Mutating a minibinder against the DBP9 helicase

The target is the helicase ATP-binding domain of the ATP-dependent RNA helicase DBP9 from Scheffersomyces stipitis.

Target sequence: PLALEEKRDIIAKASTGSGKTGAYVIPIIHNLLTDAEVESGNHHIKSIILVPTRELSNQVLQFVEKLLVYSNNRINAINLSANLSDQVVNSLLMNKPEIIISTPAKLIQVLEKNANKDLIDLSTVRNLTIDEVDLVLSYGYLEDLQKLETYLPIKKNLQTFLMSATVNDDLNDLKTRFCSRPAIL

Starting binder sequence: DNLEAMSKKQLREALFYDVEALLETADDFREEIKKNGPDSELSRRYAARMQALITRIVRIIQLLAN

The predicted pose of the binder on its target:
Amino acid sequence: PLALEEKRDIIAKASTGSGKTGAYVIPIIHNLLTDAEVESGNHHIKSIILVPTRELSNQVLQFVEKLLVYSNNRINAINLSANLSDQVVNSLLMNKPEIIISTPAKLIQVLEKNANKDLIDLSTVRNLTIDEVDLVLSYGYLEDLQKLETYLPIKKNLQTFLMSATVNDDLNDLKTRFCSRPAIL
Amino acid sequence: DNLEAMSKKQLREALFYDVEALLETADDFREEIKKNGPDSELSRRYAARMQALITRIVRIIQLLAN
């Protein structure tokens, strides 16, 4: 119980398997199930999961949705990288889903399109996860991540999970930007 | 079953198997809800098992982070 209240950043060097996805999805869901706002039915965006491809965003959503059967409809997740019209995206975001899954570029596109409408409030986010970090960076998403930082709470109020097959200088940059006290698994 | 006595290698192995067990339990829970509703005795047992597995997995991750 006390250890659960210290929501530490995690950097995990792992490449494949449901154990890797479970390592970040399950803590995210656990924290939501114990969140007082979620228990009271107050919806806020709480968690962002960034992935490099639409295919992985669908797979992560499927994993999350299997576990949400336990939530009794108190936790909603959406995949912004699905092929959705702007009108559908805006409708889903108005419901303040607790979990957003997206590529970095799609999330920034949505945020920039809605800057004047105040549709999206990321000040409530408490967890940022970047899966396949090395692939995210190789696809050129670093600029999108830098922009996203300006929308998020300060890093001392944020728990960040970085999942990467390799450790390199660009991963250290993300560690510096998004992590306060990372544990390396 | 004493997680705190396990090595990091044992914890990683336990994490893998517990995540798979959780996914299987979630599938069984969804099937039972479809057949007999969320309040059947078996549905409640699956929900309790999912809760136990989630708590255990979070503890494993905390121990690996130390």

All structures and outcomes here are computed predictions, untested by experiment.

The first mutant changes the starting binder, our initial baseline, by Ala26→Asn in helix 1 and Ala65→Leu in helix 2. The pair is predicted to reduce affinity sharply. Binder Ala26 grazes target Lys66, Leu67 and Val69, while binder Ala65 grazes target Arg8, Ala183 and Leu185. The mutant cannot be placed reliably on the target. Larger side chains may crowd these spots, but either mutation could be responsible.

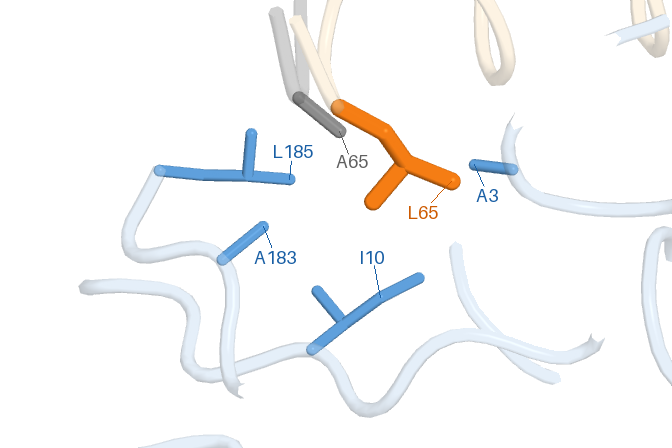
Ala65→Leu, with the old side chain gray, the new one orange, and target Ala3, Ile10, Ala183 and Leu185 blue. Only one of the repeated predictions is pictured each time, with dashes for its possible hydrogen bonds; the discussion ignores those that don't recur across predictions.

Next come Leu23→Phe, Ala26→Asp and Arg30→Ile, all in helix 1. Predicted binding after these mutations is far weaker. In the baseline, binder Leu23 rests against target Phe63, and binder Ala26 and Arg30 lightly touch target Lys66 and Val69. No dependable bound structure emerges. The ring may be too bulky, or the aspartate may pay a price for shedding water.

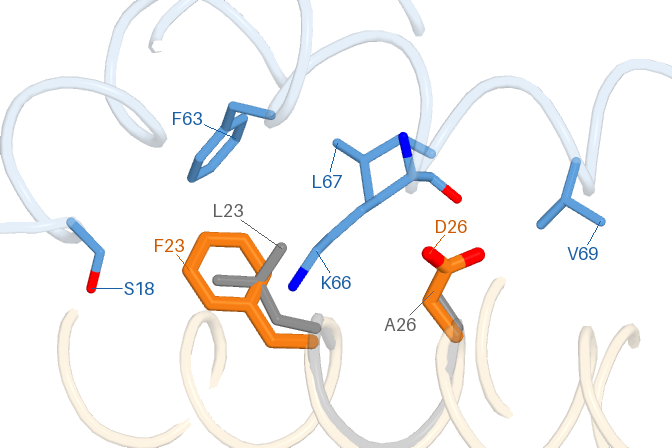
Leu23→Phe and Ala26→Asp overlaid on the baseline pose, near target Phe63, Lys66, Leu67 and Val69.

Another mutant combines Leu23→Trp and Phe29→Arg in helix 1 with Gln62→Tyr in helix 2. This set is expected to hinder binding greatly. Binder Leu23 and Phe29 make nonpolar contacts with target Phe63 and Val69, respectively, and binder Gln62 hydrogen-bonds to the backbone of target Ala3. With all three replaced, the binder's placement is uncertain and the cause cannot be singled out.

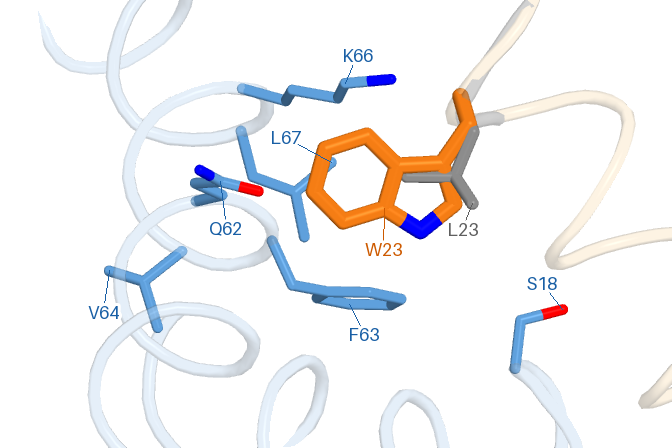
Leu23→Trp overlaid on the baseline pose, near target Ser18, Phe63, Lys66 and Leu67.

Now take Phe16→Leu and Phe29→Tyr in helix 1 with Ile54→Met in helix 2. This mutant is expected to bind more strongly than the baseline. Binder Ile54 meets target His30 and Tyr70, whereas the longer, flexible methionine also reaches target Ile26, Ile29 and Leu33. The new tyrosine keeps target Val69 and adds target Tyr70, and the leucine brushes target Gly19 where phenylalanine had no steady partner. The broader packing plausibly outweighs several losses, including the salt bridge from binder Asp27 to target Lys66. All three mutations enter the baseline, with their separate contributions unknown.

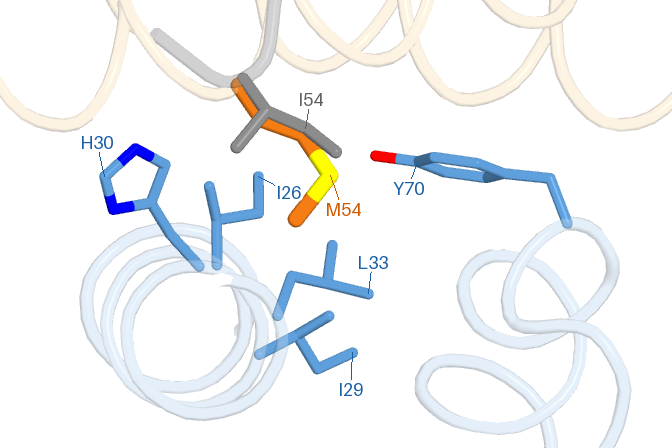
Ile54→Met with target Ile26, Ile29, His30, Leu33 and Tyr70.

The next mutation is Ile61→His in helix 2. In the modelled complex, it is a strongly affinity-reducing change. The isoleucine sits against target Ala23 and Pro27, while the histidine mutant finds no convincing placement. A polar ring probably suits this nonpolar patch poorly.

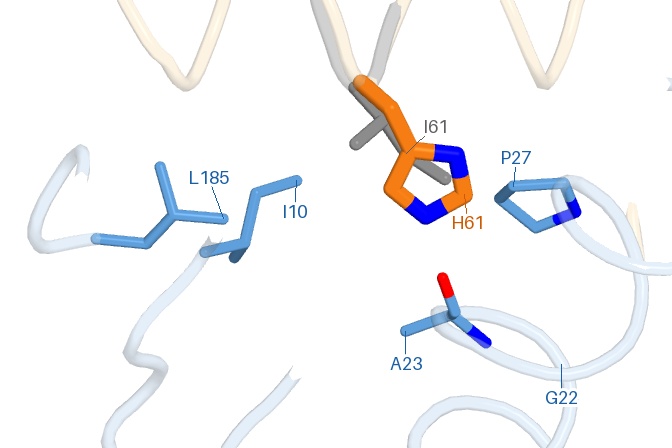
Ile61→His with target Ile10, Gly22, Ala23, Pro27 and Leu185.

Consider Leu22→Ile with Ile33→Val, both in helix 1. Computed binding after the pair is stronger. Binder residue 22 keeps target Leu67 but releases target Ile26, and binder residue 33 gives up a faint contact with target Val69. Binder Arg30 and Met54 also lose target Lys66 and Leu33, respectively. These losses do not explain the gain. Both mutations join the baseline.

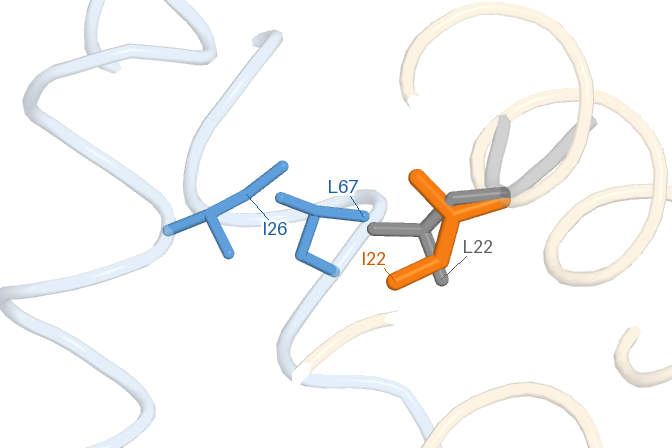
Leu22→Ile with target Ile26 and Leu67.

The following mutant carries Ala26→Leu in helix 1 with Ala47→Arg and Met50→Phe in helix 2. Together they are predicted to hinder binding severely. Binder Ala26 skims target Lys66 and Val69, binder Ala47 meets target Tyr70, and binder Met50 spans target Leu67, Val69 and Tyr70. The mutant has no trustworthy pose, perhaps because the added bulk crowds this part of the target.

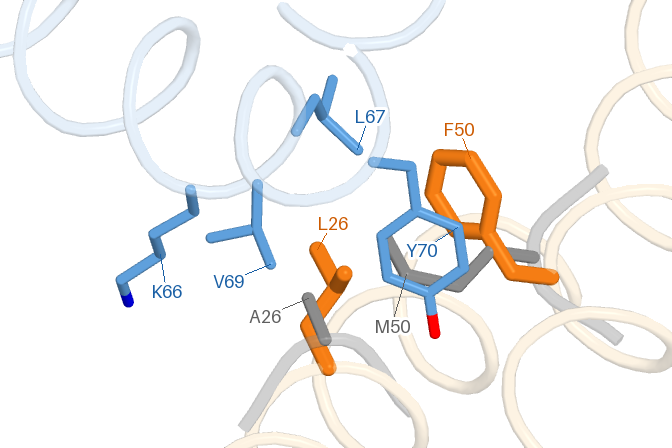
Met50→Phe and Ala26→Leu with target Lys66, Leu67, Val69 and Tyr70.

Ala65→Met alters the end of helix 2. The mutant is expected to show weaker binding than the baseline. Alanine only brushes target Arg8, Ala183 and Leu185, while methionine packs against them all and adds target Ile10. The contacts do not explain the loss, a reminder that extra packing need not improve a design.

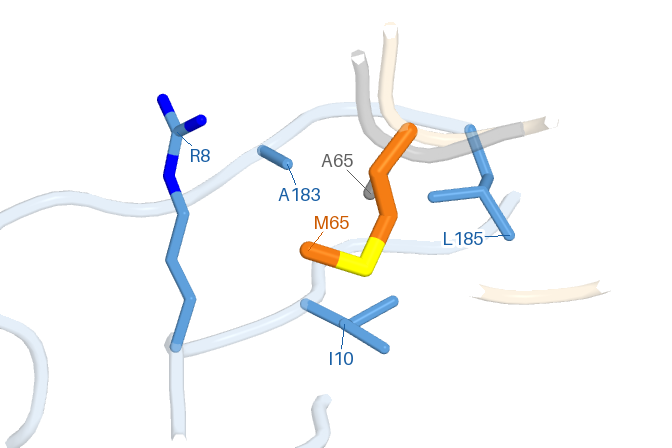
Ala65→Met with target Arg8, Ile10, Ala183 and Leu185.

Next is Leu15→Phe in helix 1. For the bound complex, this is predicted to be an affinity-enhancing change. Leucine scarcely reaches target Ala23, whereas phenylalanine lies against target Gly19 and Ala23. Such small residues probably leave room for a flat ring to settle on the target helix. Although binder Val19 and Met54 lose target Gly22 and Ile26, respectively, this mutant becomes the baseline.

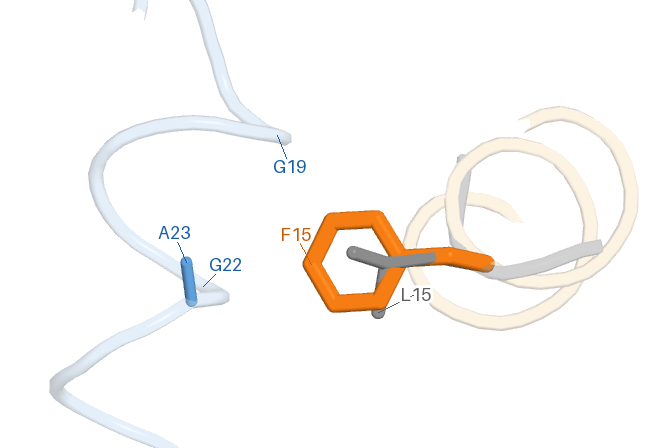
Leu15→Phe with target Gly19, Gly22 and Ala23.

Phe15→Leu and Tyr29→Phe restore two starting residues in helix 1. Modelled binding afterward is much weaker. Binder residue 15 loses its hold on target Gly19 and Ala23, while binder Phe29 still meets target Val69 and Tyr70 without the hydroxyl. Binder Met54 also trades target His30 for target Ile26. Losing the ring at binder position 15 likely matters, though the hydroxyl may contribute too.

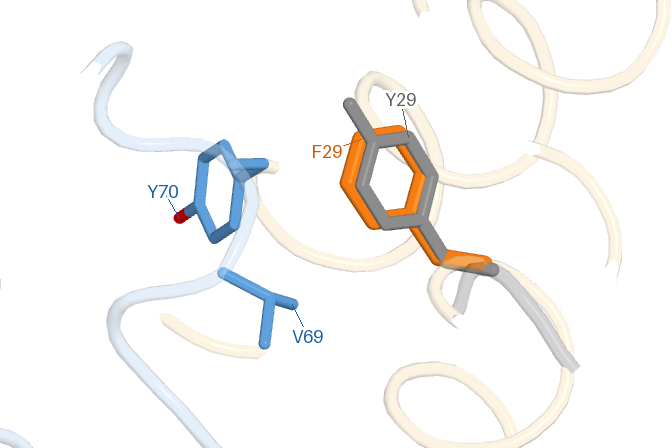
Tyr29→Phe with target Val69 and Tyr70.

Phe15→Glu places a charge in helix 1. For this binder, it is predicted to hinder binding. Glutamate only skims target Gly19 and Ala23, where the ring packed, and neither offers a side chain that could pair with a carboxylate.

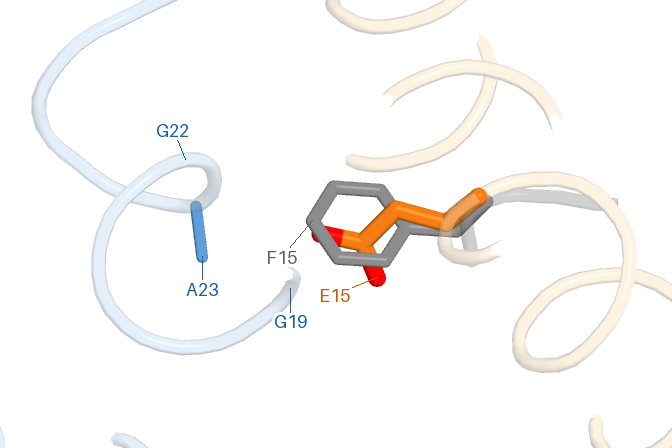
Phe15→Glu with target Gly19, Gly22 and Ala23.

Another helix 1 mutant combines Phe15→Leu, Leu16→Phe and Tyr29→Phe. It is expected to bind far more weakly than the baseline. Binder residues 15 and 16 both lose target Gly19 and have no steady partner, so a ring one position along apparently cannot substitute. Binder Phe29 retains target Val69 and Tyr70. Binder Glu20 gains a hydrogen bond to target Ser18, while binder Gln51 loses one to target Tyr70.

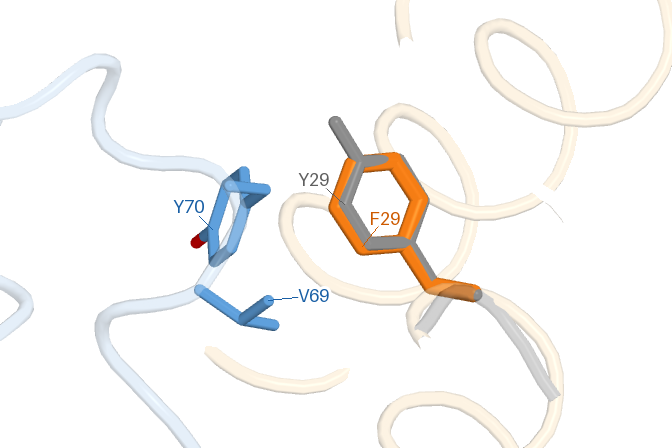
Tyr29→Phe beside target Val69 and Tyr70.

Now Val19→Leu and Leu23→Ile in helix 1 accompany Met50→Tyr in helix 2. The combination greatly reduces predicted affinity. Binder residue 19 moves from target Ser18 to target Gly22 and Ile26, and binder residue 23 keeps target Phe63 but loses target Lys66. The tyrosine retains target Tyr70 and hydrogen-bonds to the backbone of target Leu67, but gives up methionine's packing against target Leu67 and Val69. A rigid ring may fit less well here, though the other mutations could equally be responsible.

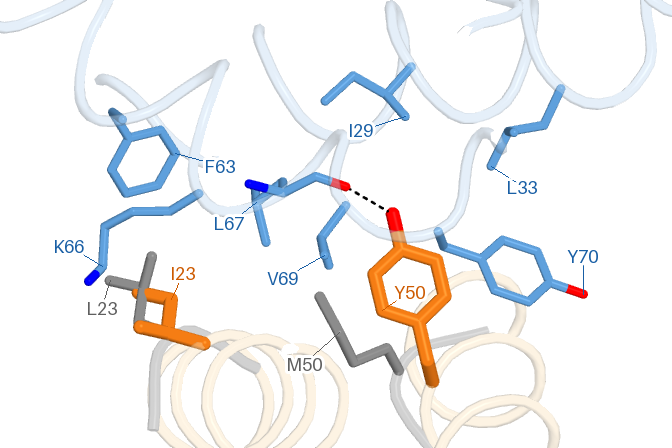
Met50→Tyr and Leu23→Ile with target Phe63, Lys66, Leu67, Val69 and Tyr70.

Ile61→Leu swaps isomers in helix 2. Predicted binding after the swap is about the same, and the baseline keeps isoleucine. Both side chains rest on target Ala23 and Pro27. Alongside the histidine result, this suggests that aliphatic character matters more here than exact branching.

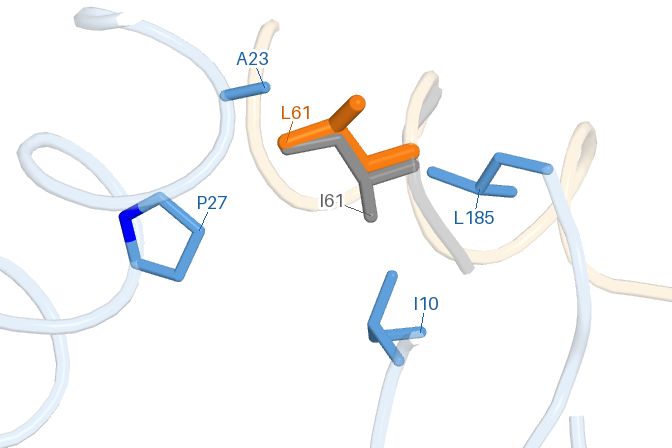
Ile61→Leu with target Ile10, Ala23, Pro27 and Leu185.

Ala26→Tyr adds a ring to helix 1. It is computed to hinder binding. Tyrosine keeps alanine's contact with target Lys66 and adds target Val69, but seems to displace its neighbors. Target Lys66 loses both its packing with binder Leu23 and its salbridge partner, binder Asp27, which has re-engaged in the current baseline. Binder Tyr29 also loses target Tyr70.

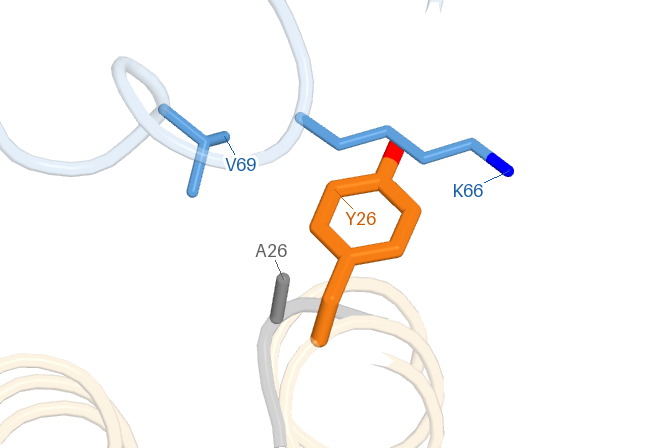
Ala26→Tyr with target Lys66 and Val69.

The best design overall carries Leu15→Phe, Phe16→Leu, Leu22→Ile, Phe29→Tyr, Ile33→Val and Ile54→Met. It is predicted to bind far more strongly than the starting binder, with a confidently modelled interface.

Final binder sequence: DNLEAMSKKQLREAFLYDVEAILETADDYREEVKKNGPDSELSRRYAARMQALMTRIVRIIQLLAN

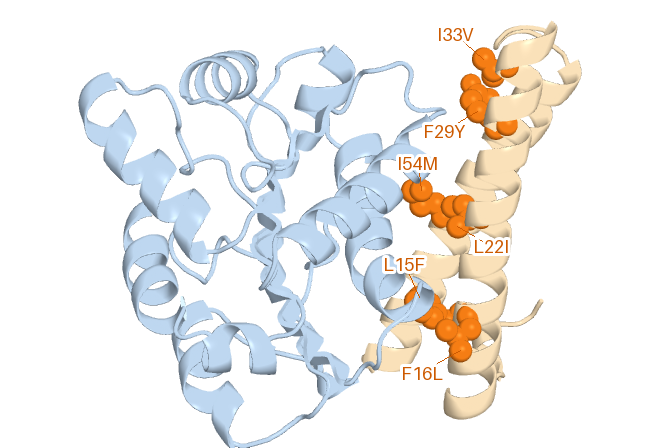
The final complex, with the target pale blue, the binder pale orange, and side chains that differ from the start as orange spheres.

The predictions favor a largely nonpolar face spread over both binder helices. On helix 1, the clearest preference is for phenylalanine at position 15, against target Gly19 and Ala23. Aliphatic binder Ile22 and Leu23 cover target Leu67 and Phe63, binder Asp27 pairs with target Lys66, and binder Tyr29 meets target Val69 and Tyr70.

On helix 2, the favored design surrounds target Tyr70 with the binder's small Ala47, flexible Met50 and Met54, and hydrogen-bonding Gln51. Binder Ile57 and Val58 cover target Ile26 and His30, and either isoleucine or leucine at binder position 61 suits target Ala23 and Pro27. Support for binder Ile22, Tyr29 and Met54 comes only from combined mutations.

The predictions argue against enlarging binder Ala26 or Ala65, and against glutamate at binder position 15 or histidine at 61. Aromatic rings at binder positions 23 and 50 also look unfavorable, although they appear only alongside other mutations.